# Building a nanobody interface on an LpdD-like domain, one replacement at a time

The target is the LpdD-like chaperone-like domain-containing protein from Candidatus Methanosuratincola, and the binder is a nanobody. All structures here are computed, and every effect quoted rests on how a structure prediction model rates the interface, not on a laboratory measurement. Whether any of these designs really binds is unknown.

Target sequence: MGITASFGKGRYRIFAEAIQAGDGIIVYVGGGERPHIGGFSLSDPPASAVSFSIPLHKDFVVSHQVSEKVSRATGKRCLAVSGIHVENATKEEISMLVNNALACTDILIELMREAGLSSTASTSPTS

Starting nanobody: DVQLVESGGGLVNPGGSLRLSCAASGRTVSDLAMGWFRQAPGKEREFVVAIGWDDSIVDAVSLEGRFTISRDNAKNTVYLQINSLRPEDTAVYYCASDLTRSGRPRLNEDYYDYWGQGTLVTVSS

In silico complex, binder last:
């Protein structure tokens, strides 16, 4: 499955893409003015997530939240990579970017369930 | 009671661009999830791109970003911009809208209750 979700506009636009990697999932969440690789996290249930930030200033550690949310929802190992940058972002702008990244993640989770990426789907569950 | 009318299809050369329109009536497009699907000759209808009420967008990676959805609330119209057209893009393109009140973009056509009659895009050669 190759699906891109995006949310937000202009310098606050975030996009996310999920790739099935065997029994696991890779998610890239990028955006703002300059998408890049700023950090990554690996969630491997039942183990806790492990995270790494580059360059260790920890301005955006969204990959941790993304990997955990995806892994919890799918039951699968998830590697999340984040790269969101807005020059001279205020605390309010950072909060908006994080919220947009999590909104993209929620969209991806729902679409992965719709596409059958969850290993437990036998019939459409009613929510 | 949403009515959807697609327009803008036609014959184009490879590498060209085309903008399709989907005019809606009966409901405001800003309250709905709106999607574009296409059906090539002899193939099943497939998802192209969708936009949610909150302007969230979902698109197929296989289409390489060549298909861009946008919404004009003042005209109650949704657009599909198709760039770098290829012969394999030849298909009938359908605009669709959800009824579910979620307003979130969906991949499966079963989530879309209102459909236009389609507009044909033919890419020559």
């Amino acid at each position: 499955m190759g699906i891109t979700a995006s949310f937000g506009k202009g310098r606050y636009r975030i996009f996310a893409e999920a790739i099935q990697a065997g029994d696991g999932i890779i998610v890239y969440v990028g955006g703002g003015e300059r998408p890049h690789i700023g950090g990554f996290s690996l969630s491997d249930p039942p183990a806790s997530a492990v995270s790494f930030s580059i360059p260790l200033h920890k301005d955006f550690v969204v990959s941790h939240q993304v990997s955990e949310k995806v892994s919890r929802a799918t039951g699968k190992r998830c590697l999340a990579v984040s790269g969101i940058h807005v020059e001279n972002a205020t605390k309010e702008e950072i909060s908006m970017l994080v919220n947009n990244a999590l909104a993209c993640t929620d969209i991806l989770i729902e679409l992965m369930r719709e596409a059958g990426l969850s290993s437990t789907a036998s019939t459409s569950p009613t929510s | 009671d949403v009515q959807l009318v697609e327009s803008g299809g036609g014959l184009v050369n490879p590498g060209g661009s085309l903008r399709l329109s989907c005019a809606a009536s009966g409901r405001t497009v800003s309250d709905l999830a709106m999607g574009w699907f296409r059906q090539a000759p002899g193939k099943e209808r497939e998802f192209v791109v969708a936009i949610g009420w909150d302007d969230s967008i979902v698109d197929a990676v296989s289409l390489e970003g060549r298909f861009t959805i946008s919404r004009d609330n003042a005209k109650n119209t949704v657009y599909l911009q198709i760039n770098s057209l290829r012969p394999e893009d030849t298909a009938v393109y359908y605009c669709a809208s959800d009824l579910t009140r979620s307003g979130r973009p969906r991949l499966n056509e079963d989530y879309y209750d209102y459909w236009g009659q389609g507009t044909l895009v033919t890419v020559s050669s």

Residues are numbered sequentially along each chain, so the nanobody numbers do not follow an antibody scheme.

In the starting design, two binder loops do most of the work. CDR2 runs along a target strand, where the backbones of binder I57 and D59 hydrogen-bond to the backbones of target S6 and T4. Beside them, binder D54 and S56 rest on target F7, D55 forms a salt bridge with target K9, and V58 touches target A5 and L111. Just past the loop, framework residue V61 pairs through its backbone with target G2.

CDR3 covers a target helix. Binder L107 sits against target I3, L111 and E114, while binder R106, N108 and Y111 all lie against E114. The site is therefore part strand edge, part greasy patch and part acidic helix.

## 1. D55L, S56T and I57L

This candidate makes three neighboring replacements in the binder's CDR2. Predicted affinity decreases greatly, and the starting design remains the running best. Before the change, D55 pairs with target K9, S56 rests on target F7, and I57 contributes a backbone hydrogen bond to S6. Afterward the model settles on no reliable binding arrangement, so there are no new contacts to read. Leucine cannot keep the charge pairing with K9, which probably hurts, but the three replacements cannot be separated.

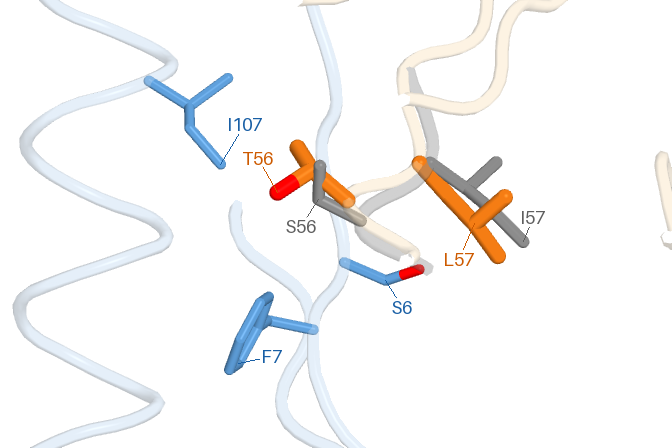
Close-up of I57L and S56T, with the old side chains in gray, the new ones in orange, and target residues S6, F7 and I107 in blue. Each close-up shows one of several predicted models, with close polar atoms joined by dashes; the text goes by what most predictions agree on, which may be fewer bonds.

## 2. R106E

Here a single CDR3 residue of the binder switches from positive to negative charge. Predicted affinity decreases greatly, so the starting design is kept. R106 lies against target E114, on a helix face that also carries E110. With glutamate in its place, the model no longer commits to a pose. The likely reason is charge: an acidic side chain would be repelled by an acidic surface that arginine suits.

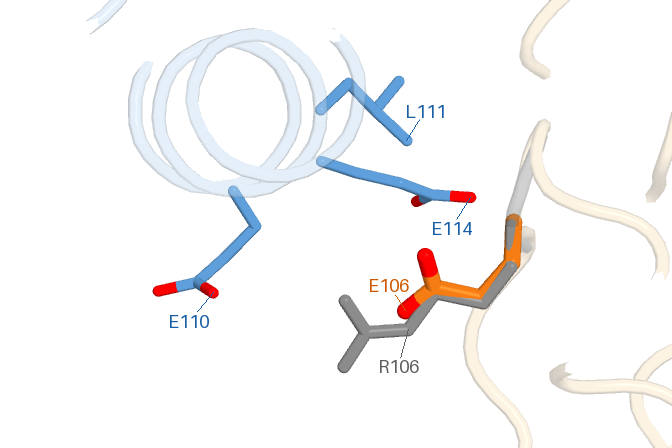
Close-up of R106E, with the variant laid onto the earlier design's pose and target residues E110, L111 and E114 shown.

## 3. D54G

This candidate trims a CDR2 aspartate of the binder to glycine. Predicted affinity decreases, though less drastically than in the first two candidates, and the running best is unchanged. D54 rests against target F7 in the starting design; for the glycine version, no dependable contacts can be read. Glycine has no side chain to cover F7, which may account for the loss.

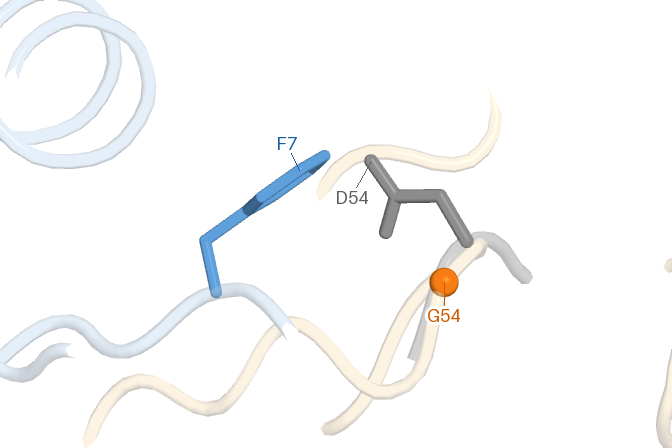
Close-up of D54G, with target residue F7 shown.

## 4. D55E, D59N and L107F

Two replacements fall in the binder's CDR2 and one in CDR3. Predicted affinity increases, and all three are carried forward in a new running best.

At position 107, leucine already touches target I3, L111 and E114. Phenylalanine keeps those contacts, adds A115, and retains the backbone hydrogen bond to E114. N59 holds the same backbone pairing with target T4 that D59 had. E55, by contrast, loses the salt bridge to K9 and has no steady partner in this model. Nearby, binder F47 and V58 now reach target I3, and S56 reaches I107. The larger aromatic surface of F107 is a plausible contributor, but with three replacements made together, none can be given the credit.

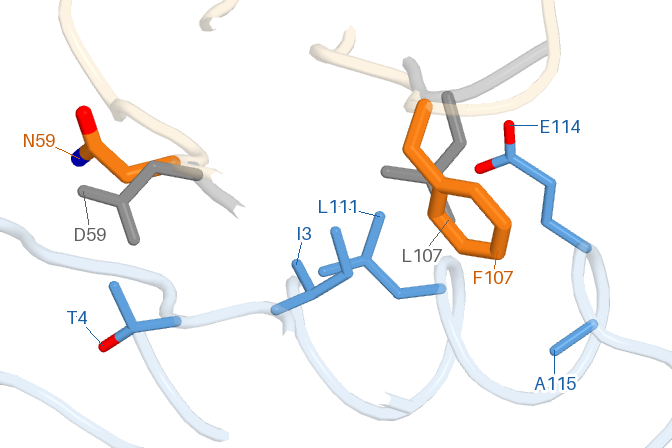
Close-up of L107F and D59N, with target residues I3, T4, L111, E114 and A115 shown.

## 5. R106S

The CDR3 arginine is tested again, this time as a small, neutral serine. Predicted affinity decreases greatly, and the running best stays in place. In that design, R106 forms a salt bridge with target E110 and also lies against E114. The serine version yields no trustworthy pose. Serine is polar but uncharged and short, so it presumably cannot replace arginine's attraction to the two glutamates.

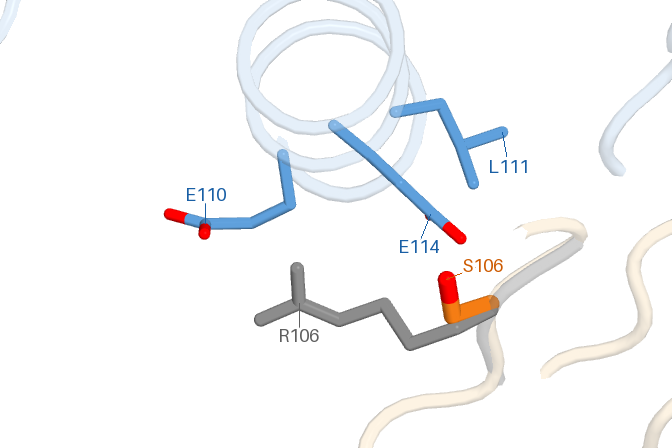
Close-up of R106S, with the variant laid onto the earlier design's pose and target residues E110, L111 and E114 shown.

## 6. R106I

Now the same position receives a greasy side chain of fair size. Predicted affinity decreases greatly once more, and R106 is retained. The contacts at stake are again the salt bridge to target E110 and the packing against E114, and again the model finds no clear way to dock the variant. Isoleucine offers bulk without charge, which suggests that bulk alone is not enough beside these acidic residues.

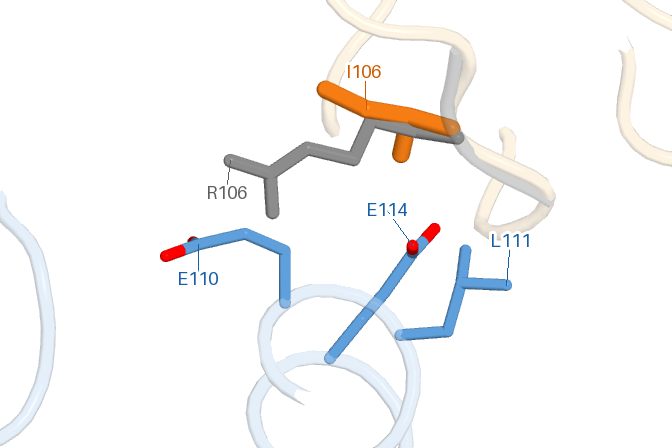
Close-up of R106I, with the variant laid onto the earlier design's pose and target residues E110, L111 and E114 shown.

## 7. F107P

This candidate puts proline in the middle of the binder's CDR3 contact region. Predicted affinity decreases, and F107 remains in the running best. Phenylalanine touches target I3, L111, E114 and A115 and makes a backbone hydrogen bond to E114. Proline keeps only I3 and L111. The neighboring N108 also loses its backbone hydrogen bond and packing at E114, and S56 loses I107, although R106 gains a salt bridge with E114. Proline is smaller and has no backbone N–H to offer, so a poorer fit here is unsurprising.

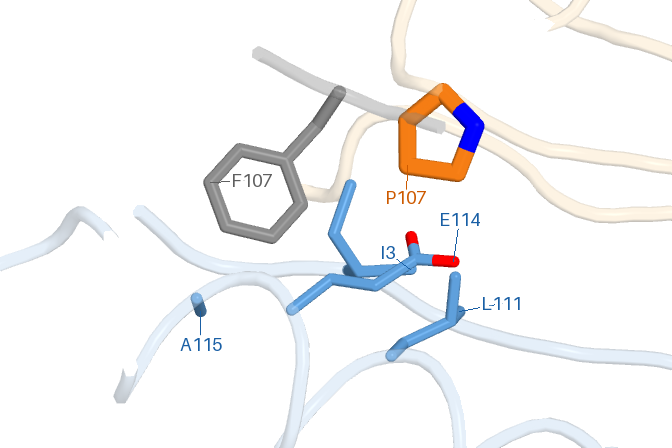
Close-up of F107P, with target residues I3, L111, E114 and A115 shown.

## 8. S56N

A small CDR2 serine of the binder becomes the larger, still polar asparagine. Predicted affinity decreases greatly, and S56 stays. In the running best, this serine sits against target F7 and I107. With asparagine, the predicted complex has no well-defined arrangement. Both residues are polar, so the added size is the likelier problem, though without a reliable pose that remains a guess.

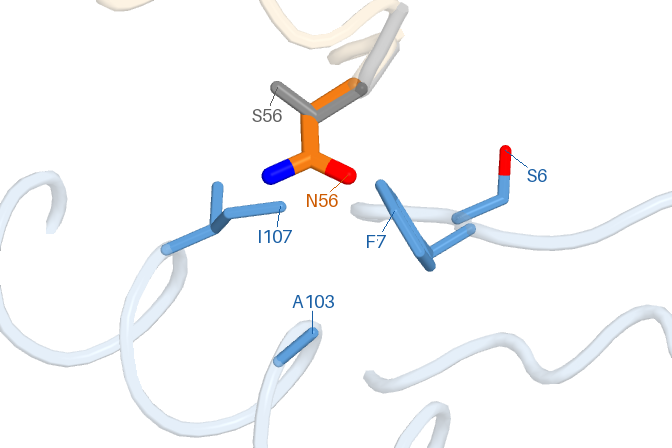
Close-up of S56N, with the variant laid onto the earlier design's pose and target residues S6, F7, A103 and I107 shown.

## 9. V58A

This replacement shortens a hydrophobic side chain in the binder's CDR2. Predicted affinity increases greatly, and V58A joins the running best. V58 touches target I3, A5 and L111, whereas A58 keeps only L111. Elsewhere, binder R104 gains a contact with target I107. Fewer direct contacts alongside a large gain suggests that valine is bulkier than this spot prefers, but the contact changes alone do not explain the size of the effect.

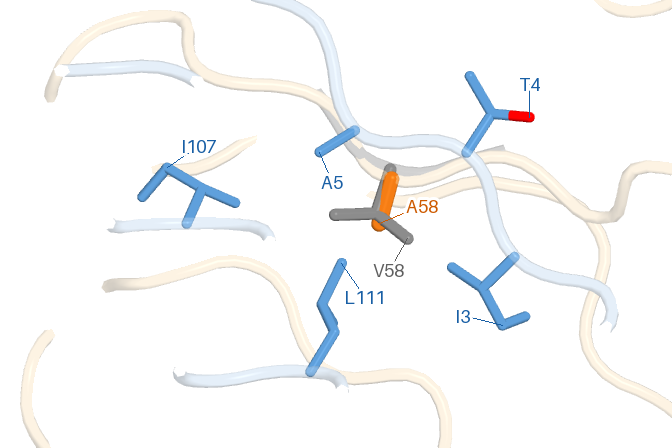
Close-up of V58A, with target residues I3, T4, A5, I107 and L111 shown.

## 10. F107L

Position 107 returns to the leucine of the starting design, now with the other accumulated replacements around it. Predicted affinity decreases greatly, so phenylalanine is kept. Leucine still reaches target I3, L111, E114 and A115 and keeps the backbone hydrogen bond to E114. Around it, F47 loses I3 and N108 loses its packing on E114, while V61 gains T4 and R106 gains a salt bridge with E114. Leucine's smaller, non-aromatic side chain may fill the patch less well, but these modest contact changes do not account for so large a drop.

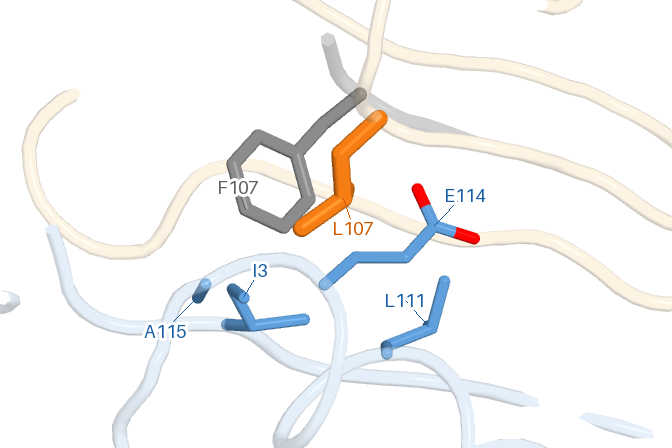
Close-up of F107L, with target residues I3, L111, E114 and A115 shown.

## 11. I57E

A greasy CDR2 residue of the binder becomes negatively charged. Predicted affinity increases, and I57E is carried forward. The backbone hydrogen bond between position 57 and target S6 is the same before and after. The visible change is next door, where E55 now pairs through its backbone with target G8 and touches both G8 and K9. Isoleucine's side chain has no listed target contact, so replacing it probably sacrifices little; why glutamate is actually favored is not clear from the contacts.

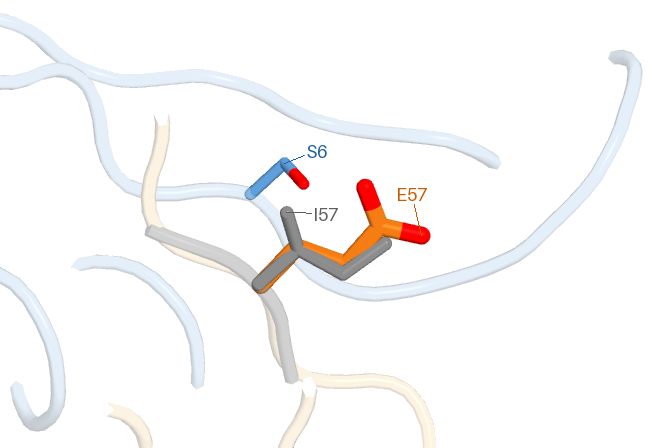
Close-up of I57E, with target residue S6 shown.

## 12. E55G, R104Q and P105T

One CDR2 replacement is combined with two in the binder's CDR3. Predicted affinity decreases greatly, and none of the three is adopted. E55 contacts target F7, G8 and K9, including the backbone pairing with G8. R104 packs on I107 and E110 and forms a salt bridge with E110, while P105 also covers I107. The variant has no interpretable pose. Losing the charge of R104 near E110 is a reasonable suspect, but the individual contributions are unresolved.

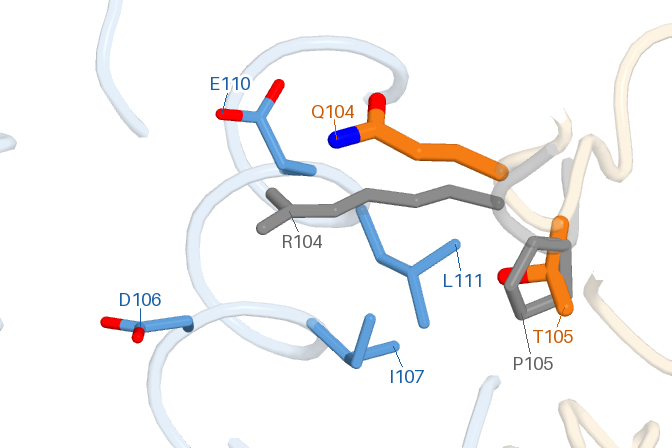
Close-up of R104Q and P105T, with the variant laid onto the earlier design's pose and target residues D106, I107, E110 and L111 shown.

## 13. A58T, R106S and F107H

This candidate alters one CDR2 position and two adjacent CDR3 positions of the binder. Predicted affinity decreases greatly, leaving the running best as it was. A58 touches target L111, R106 bridges to E110, and F107 covers I3, L111, E114 and A115. No reliable pose emerges for the combination. R106S was already strongly unfavorable on its own in an earlier background, so it may dominate here, but the effects of A58T and F107H remain unknown.

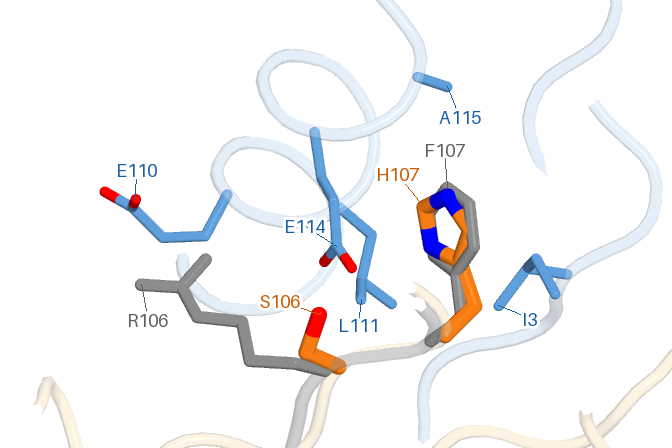
Close-up of F107H and R106S, with the variant laid onto the earlier design's pose and target residues I3, E110, L111, E114 and A115 shown.

## 14. E55D, N59D and F107I

Two CDR2 positions of the binder return to their starting aspartates, and F107 becomes isoleucine. Predicted affinity decreases greatly, and the running best is retained. D55 regains its salt bridge with target K9 but loses F7 and G8. D59 preserves the backbone pairing with T4. I107 keeps I3, E114 and A115 but loses L111. Meanwhile, R104 loses all its contacts with I107 and E110, even as R106 adds a salt bridge with E114. The smaller, non-aromatic residue at 107 could contribute, but the combination prevents a firm assignment.

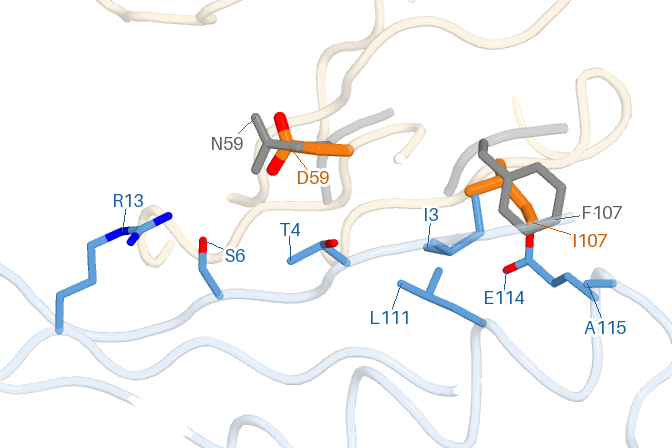
Close-up of F107I and N59D, with target residues I3, T4, S6, R13, L111, E114 and A115 shown.

## 15. N59D, F107L and N108R

The final candidate changes one CDR2 residue and two neighboring CDR3 residues of the binder. Predicted affinity decreases greatly, and none of these replacements is kept. D59 still pairs with target T4, and R108 retains both the backbone hydrogen bond and the packing at E114. L107 loses A115, F47 loses I3, and E55 loses G8, despite new salt bridges from E55 to K9 and from R106 to E114. F107L was strongly unfavorable alone before I57E was added, so it is a likely contributor, not a proven sole cause.

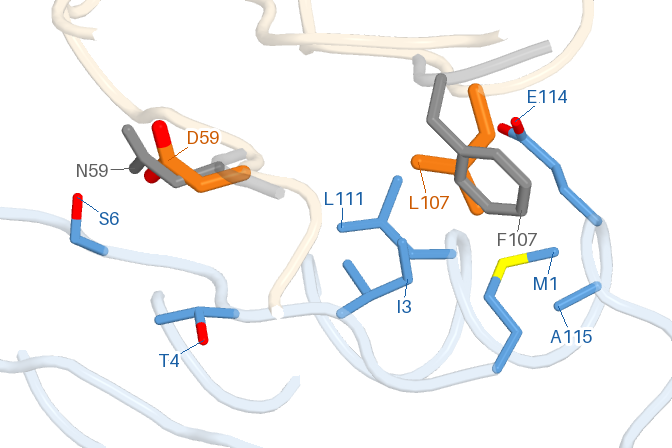
Close-up of F107L and N59D, with target residues M1, I3, T4, S6, L111, E114 and A115 shown.

## The overall best design

The best design is the one reached with I57E. Relative to the start, it carries D55E, I57E, V58A, D59N and L107F, and its predicted affinity is greatly increased.

Final nanobody: DVQLVESGGGLVNPGGSLRLSCAASGRTVSDLAMGWFRQAPGKEREFVVAIGWDESEANAVSLEGRFTISRDNAKNTVYLQINSLRPEDTAVYYCASDLTRSGRPRFNEDYYDYWGQGTLVTVSS

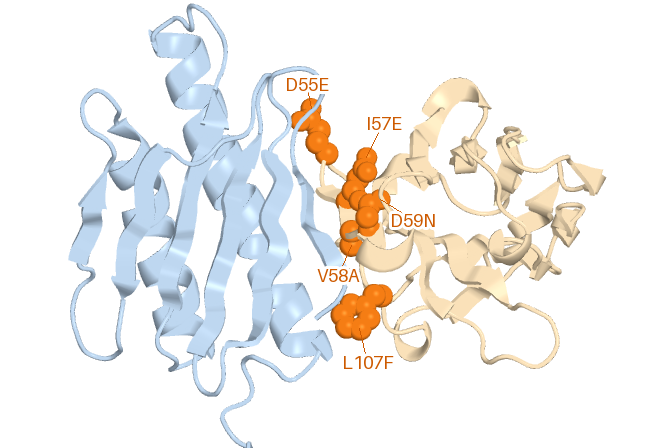
The whole final complex, with the target in pale blue, the binder in pale orange, and the side chains that differ from the start as orange spheres.

## What this target wants from a binder

The clearest preference is for a positive charge at binder position 106, facing target E110 and E114. Acidic, small polar and greasy substitutes each sharply reduce predicted affinity on their own. R104 also bridges to E110 in the final design, but it was changed only in company, so its importance is less certain.

At position 107, the predictions favor a large aromatic side chain over target I3, L111, E114 and A115. Proline and leucine are each unfavorable alone; isoleucine and histidine appear only in losing combinations.

Along the strand, CDR2 should keep its backbone pairing with target T4 and S6 and avoid crowding. Alanine is strongly favored over valine at 58, serine over asparagine at 56, and aspartate over glycine at 54, beside F7. Glutamate is favored over isoleucine at 57, for reasons the contacts leave open. The benefits of E55 and N59 remain tentative, because neither was tested alone.

One last lesson is that new salt bridges do not guarantee improvement: several losing candidates gain one. The predictions favor keeping the charge at 106, the aromatic at 107 and the small residues of CDR2 together.